The target is a transposon-transfer assisting protein from Bacillota, or possibly one domain of it. The binding site is a largely helical surface with a hydrophobic middle, bordered by acidic side chains, loops and the C-terminal tail.

Target sequence: MMEFTHDEKILILIYQTGTRKDLIETLEQMKAQLDYDETELKEMSESLLLKLNRMSDKEFDGLCFYPDI

The starting design is a 92-residue minibinder that meets this site with its second and third helices.

Starting sequence: DEKEIIKAIEKFLEKMKKALKKVAEEVEESKDYDEAKKISIILIRIYEYIEKLFEKLKKGEDREEALRYIKILTRLFKREYKTIRKLLKESQ

Structure prediction before any mutation:
């Protein structure tokens, strides 16, 4: 199973709306609007997008995230 | 010093809460309701996470991590707020 960092889990919980594809599109839209000096958010988003693109829709639908704050 | 940081975050949370109320009112009348609603939900989630992190900060739990995430989430809130303000303006 793909493991996500804490940073990536937060991004998923904030931006997920249902499907893996919807999440990828939403994250790409957010990333495209980041300023050039927002490198930390760019790196977090790119790392997450790589993982999301490598997994299947079935693997994504099987995920269960609860905030562990 | 630490009291000033806490006071600043508290003041900013109050500003975000007011902004969310205004957005909620404008979203209900928006021509782009589905898109505006999606962004408004994202804004609410960001606010709720900052609020939880702020409570941790006040308790002294994971202070450095809480401050880092509050900073990151504040940037996301401002970005998404700019997006929804642009969308709502175009929906007049």
């Amino acid at each position: 199973m793909m493991e996500f960092t804490h940073d990536e889990k937060i991004l998923i919980l904030i931006y997920q709306t249902g499907t893996r594809k919807d999440l990828i599109e939403t994250l790409e839209q957010m990333k495209a609007q980041l300023d050039y000096d927002e490198t930390e958010l760019k790196e977090m988003s790119e790392s997450l997008l790589l993982k999301l693109n490598r997994m299947s829709d079935k693997e994504f639908d099987g995920l269960c995230f609860y905030p562990d704050i | 010093d630490e009291k000033e940081i806490i006071k600043a975050i508290e003041k900013f949370l109050e500003k975000m809460k007011k902004a969310l109320k205004k957005v909620a009112e404008e979203v209900e009348e928006s021509k782009d309701y589905d898109e505006a609603k999606k962004i408004s939900i994202i804004l609410i989630r960001i606010y709720e996470y900052i609020e939880k992190l702020f409570e941790k900060l006040k308790k002294g739990e994971d202070r450095e991590e809480a401050l880092r995430y509050i900073k990151i989430l504040t940037r996301l809130f401002k970005r998404e707020y700019k997006t929804i303000r642009k969308l709502l303006k175009e929906s007049q």

All structures and effects described here come from computation, not measurement, and real binding may differ. Each trial is compared with the parent sequence, the best design up to that point. Residues belong to the binder unless identified as the target's.

The first trial puts methionine in place of Arg45, on helix 2, and is predicted to weaken binding. Arginine packs against target Ile14 and hydrogen-bonds to the backbone of target Ile14 and Gln16. Methionine only grazes the site and has no side-chain hydrogen-bond donor, which probably explains the loss.

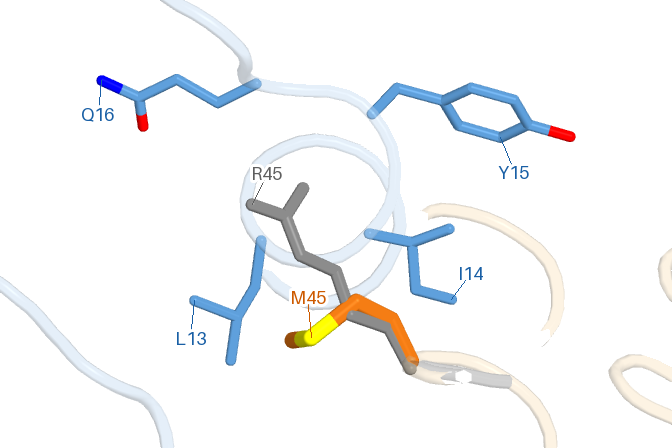
Methionine (orange) in place of Arg45 (gray), beside target residues Leu13 to Gln16 (blue). Dashes in these pictures mark polar contacts in a single prediction; the text goes by what most predictions agree on, which may be fewer bonds.

Aspartate in place of Ile72, on helix 3, gives a much poorer predicted binder. Isoleucine rests against target Glu40 and Leu41. Aspartate hydrogen-bonds to target His6 but lies near target Asp7, where the like charges presumably repel. The binder shifts, and Arg68 loses its salt bridge to that same target aspartate.

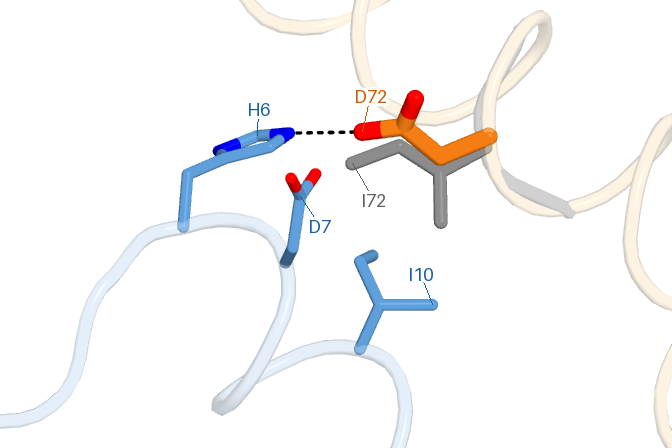
Aspartate in place of Ile72 near target His6, Asp7 and Ile10, with the old binder superimposed on the new pose.

Arginine in place of Lys11 leaves predicted binding essentially unchanged, and the parent sequence is kept. Neither side chain at this helix 1 position makes lasting contact with the target.

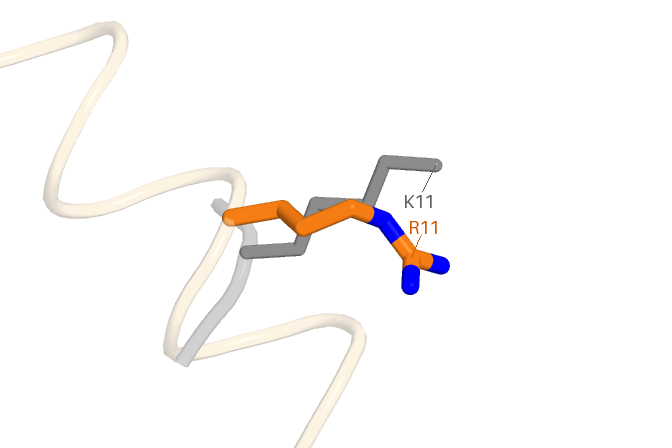
Arginine in place of Lys11, with no target residue close enough to show.

Tyrosine in place of Arg45, together with phenylalanine in place of Tyr69, is expected to hurt greatly. Tyr45 still lies against target Ile14 but makes neither backbone hydrogen bond. Phe69 keeps the packing on target His6, Asp7 and Ile10, but lacks the hydroxyl that bonded to the aspartate. Tyr49 and Lys56 also lose contact with the target's tail. The lost hydrogen bonds are a plausible cause, though the two substitutions cannot be judged separately.

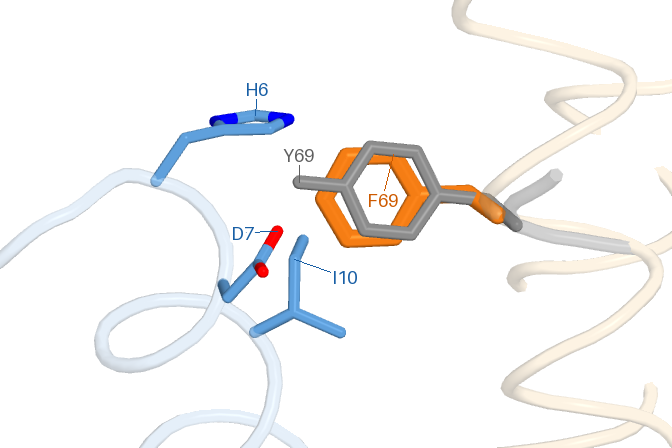
Phenylalanine in place of Tyr69, with target His6, Asp7 and Ile10.

With leucine in place of Ile72 and phenylalanine in place of Arg79, the predicted effect is neutral, and neither is retained. Leucine stays against target Leu41 and reaches target Met44. Phenylalanine trades a backbone hydrogen bond to target Gln33 and salt bridges to target Asp35 and Glu38 for packing on target Leu34, Asp35 and Glu38. Arg75 gains a salt bridge to target Glu40, so gains and losses may cancel.

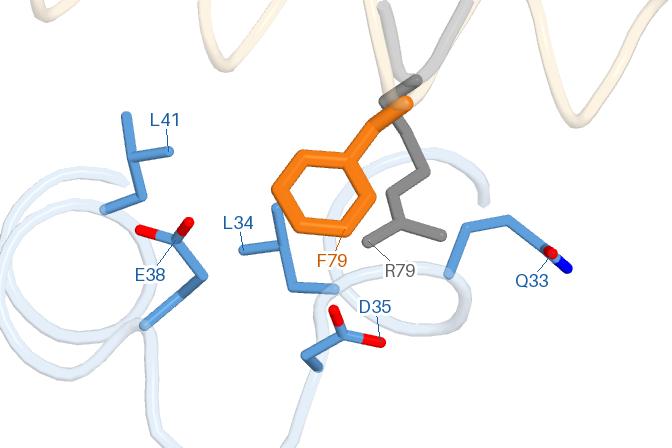
Phenylalanine in place of Arg79, with target Gln33, Leu34, Asp35, Glu38 and Leu41.

Asparagine in place of Arg45 is predicted to strengthen binding and enters the parent sequence. The short amide still packs on target Ile14, and bonds to the backbone of target Leu13 and Ile14 where arginine reached target Ile14 and Gln16. Leu73 now also meets target Ile14 and Arg75 pairs with target Asp35, although Glu80 lets go of target Tyr15. Since methionine and tyrosine made no such bonds, this position appears to favor a backbone hydrogen-bond donor, perhaps best a compact one.

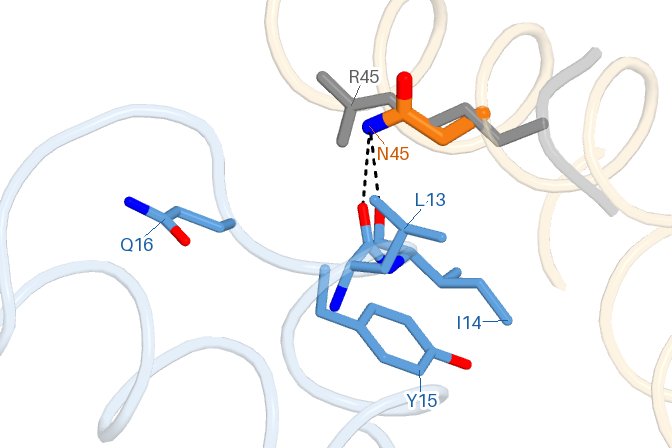
Asparagine in place of Arg45, beside target residues Leu13 to Gln16.

The next trial combines proline in place of Asp34, threonine in place of Ile41 and leucine in place of Glu65. The result is a better predicted binder, and all three are carried forward. Position 34 has no stable target contact before or after, and threonine rests on target Thr17 as isoleucine did. Position 65, on helix 3, gives up a hydrogen bond to target His6 and packs on the target's terminal Ile69, as Leu53 and Asp62 now do too. Enclosing this hydrophobic residue may account for the gain, but no single substitution can be credited.

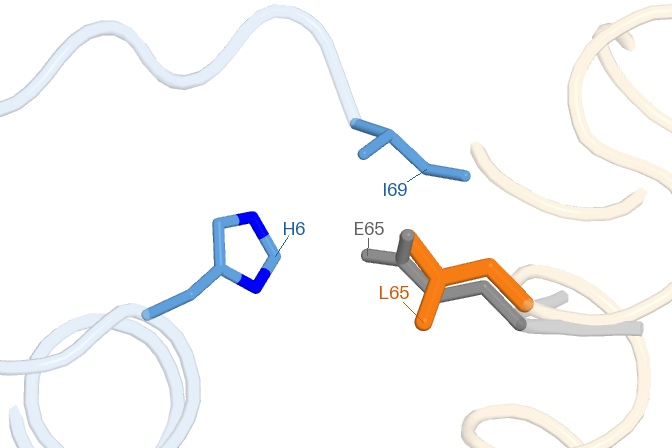
Leucine in place of Glu65, with target His6 and Ile69.

Isoleucine in place of Leu65, with methionine in place of Arg85, makes little predicted difference, so the parent sequence stands. Isoleucine covers target Ile69 much as leucine does, and position 85 stays out of the interface.

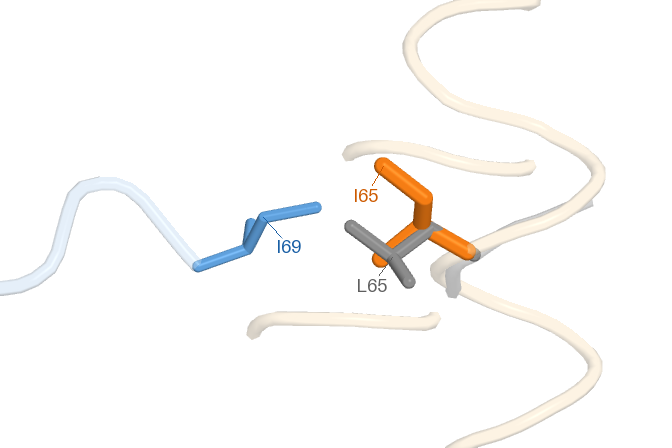
Isoleucine in place of Leu65, next to target Ile69.

For phenylalanine in place of Tyr49 and arginine in place of Lys56, both on helix 2, the predicted effect is negative. The ring still packs on target Ile10 and Ile69, but without a hydroxyl it cannot bond to the backbone of the latter. Arg56 loses lysine's marginal contact with target Asp68, and Asp62 and Leu65 come away from target Ile69. The hydroxyl may help hold the tail, though the pair does not isolate its role.

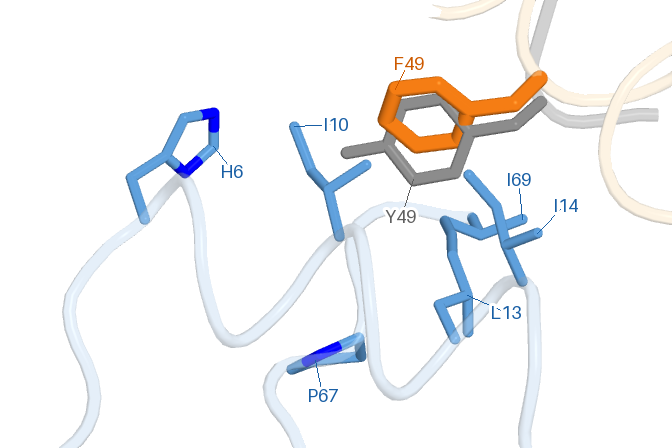
Phenylalanine in place of Tyr49, among target His6, Ile10, Leu13, Ile14, Pro67 and Ile69.

Tyrosine in place of Asp62, along with isoleucine in place of Arg79, is expected to help, and both join the parent sequence. From its loop, Tyr62 keeps the contact with target Ile69 and adds a hydrogen bond to target Asp68, while removing a negative charge near the acidic tail. Ile79 forfeits a salt bridge to target Glu38 but packs on target Met30 as well as Gln33. Glu80 regains its hydrogen bond to target Tyr15, and Thr83 forms one to target Gln33. Either substitution could be responsible, or both.

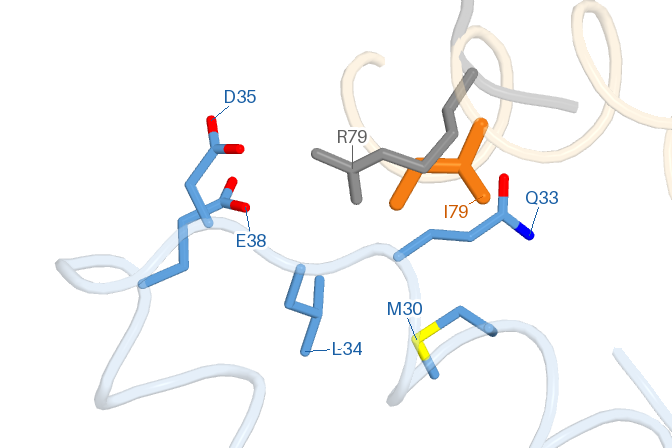
Isoleucine in place of Arg79, with target Met30, Gln33, Leu34, Asp35 and Glu38.

Predicted binding holds steady with tyrosine in place of Leu73, which is not adopted. The larger helix 3 side chain extends from target Ile14 to target Ile10 and Leu11, bonding to the backbone of the latter. However, Tyr69 loses its packing on target Ile10, so one contact may simply replace another.

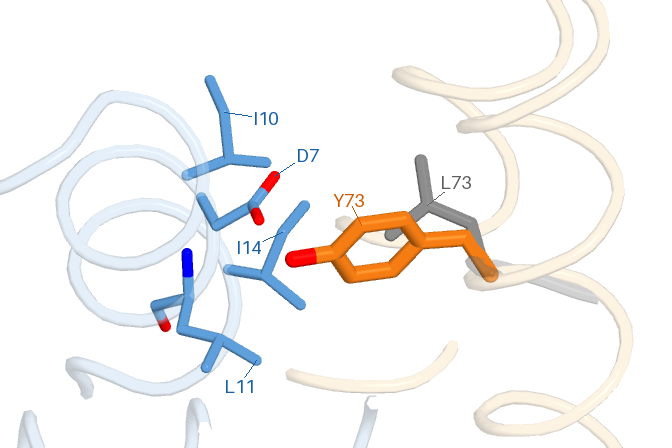
Tyrosine in place of Leu73, with target Asp7, Ile10, Leu11 and Ile14.

Valine in place of Ile72 and serine in place of Glu80 are together expected neither to help nor to hurt, and are set aside. Valine, like isoleucine in this parent, only brushes target Leu41. Serine is too short to keep the hydrogen bond to target Tyr15, but Leu76 now packs on that ring and may compensate.

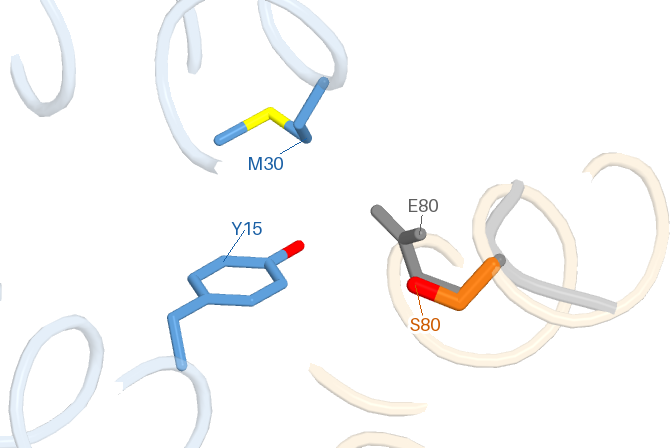
Serine in place of Glu80, with target Tyr15 and Met30.

Methionine in place of Ile72 gives a comparable predicted binder, leaving the parent sequence as it is. The longer side chain turns glancing contacts with target Leu41 and Met44 into proper packing. The contacts do not explain why this brings no benefit.

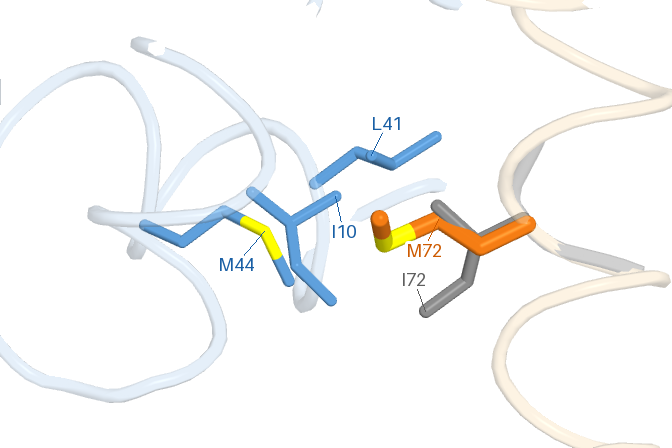
Methionine in place of Ile72, with target Ile10, Leu41 and Met44.

Tyrosine in place of Ile42, combined with aspartate in place of Tyr49, is predicted to weaken binding sharply. Tyr42, on helix 2, stays on target Tyr15 and exchanges contact with target Thr17 for packing and a hydrogen bond to target Thr26. Asp49 scarcely reaches target Ile14, whereas tyrosine packed on target Ile10, Leu13, Ile14 and Ile69 and bonded to the tail's backbone. Lys38, Thr41 and Asn45 lose packing too. Swapping a central ring for a small charged group is the likelier cause, although Tyr42 may contribute.

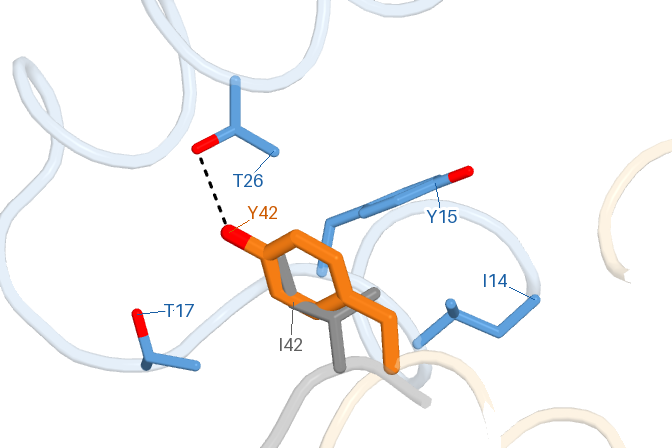
Tyrosine in place of Ile42, with target Ile14, Tyr15, Thr17 and Thr26.

Glutamine in place of Leu65 has no appreciable predicted effect and is not kept. It also packs on target Ile69, suggesting that this contact does not require a wholly nonpolar side chain.

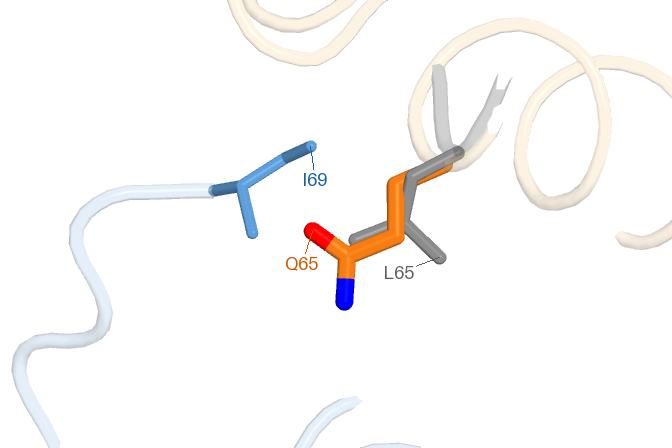
Glutamine in place of Leu65, next to target Ile69.

Lysine in place of Leu53, on helix 2, is expected to hurt. It retains the packing on target Ile69 and adds a hydrogen bond to that residue's backbone. Yet Tyr49 loses its packing on target Ile14 and Ile69, and Lys52 its bond to the backbone of target Pro67. The new bond seems not to repay the disturbance to its neighbors.

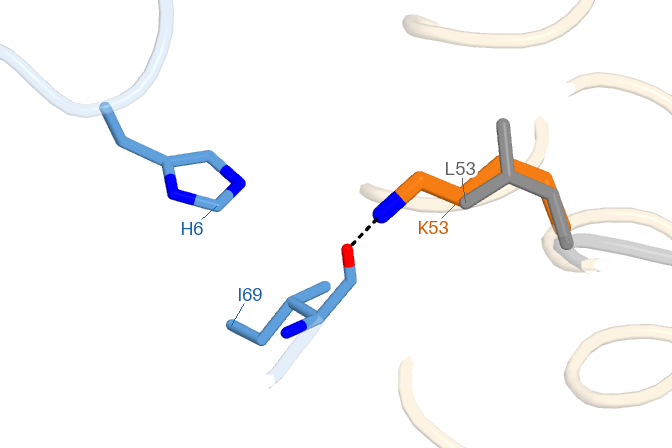
Lysine in place of Leu53, with target His6 and Ile69.

With leucine in place of Ala66, on helix 3, predicted binding stays level and the parent sequence is retained. Leucine packs on target Ile69, which alanine only skims, but Tyr62 loses its own packing there. Added bulk appears merely to redistribute the contacts.

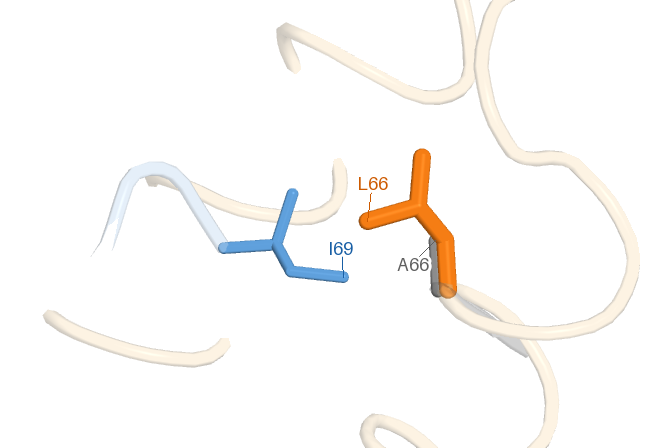
Leucine in place of Ala66, next to target Ile69.

The best design overall is the one from the tenth trial, carrying Pro34, Thr41, Asn45, Tyr62, Leu65 and Ile79. It is a much better predicted binder than the starting design, and its interface is modelled with confidence.

Final sequence: DEKEIIKAIEKFLEKMKKALKKVAEEVEESKDYPEAKKISTILINIYEYIEKLFEKLKKGEYRELALRYIKILTRLFKIEYKTIRKLLKESQ

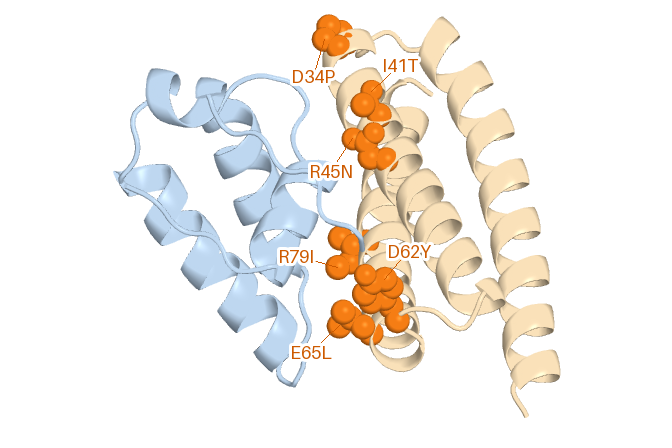
The final complex, with the target in pale blue, the binder in pale orange and side chains that differ from the start as orange spheres.

The predictions favor a binder that covers the target's hydrophobic middle and hydrogen-bonds to the exposed backbone beside it. On helix 2, that means asparagine at 45 and tyrosine at 49, whose ring spans target Ile10, Leu13 and Ile14 while its hydroxyl holds the tail. Ile42, Ile46, Leu73 and Leu76 supply further nonpolar cover. Target Ile69 is well enclosed by Leu53, Tyr62 and an uncharged residue at 65. Along helix 3, the favored design has Arg68 and Arg75 against the target's acidic rim, Tyr69 bonded to target Asp7, and Ile79 on target Met30, while position 72 tolerates several nonpolar side chains.

The predictions disfavor aspartate at 72, lysine at 53 and side chains at 45 that miss the target backbone. Replacing Tyr49 or Tyr69 also looks risky, although each was changed only alongside another substitution. Extra contacts alone, as at 66, 72 and 73, bring no predicted gain.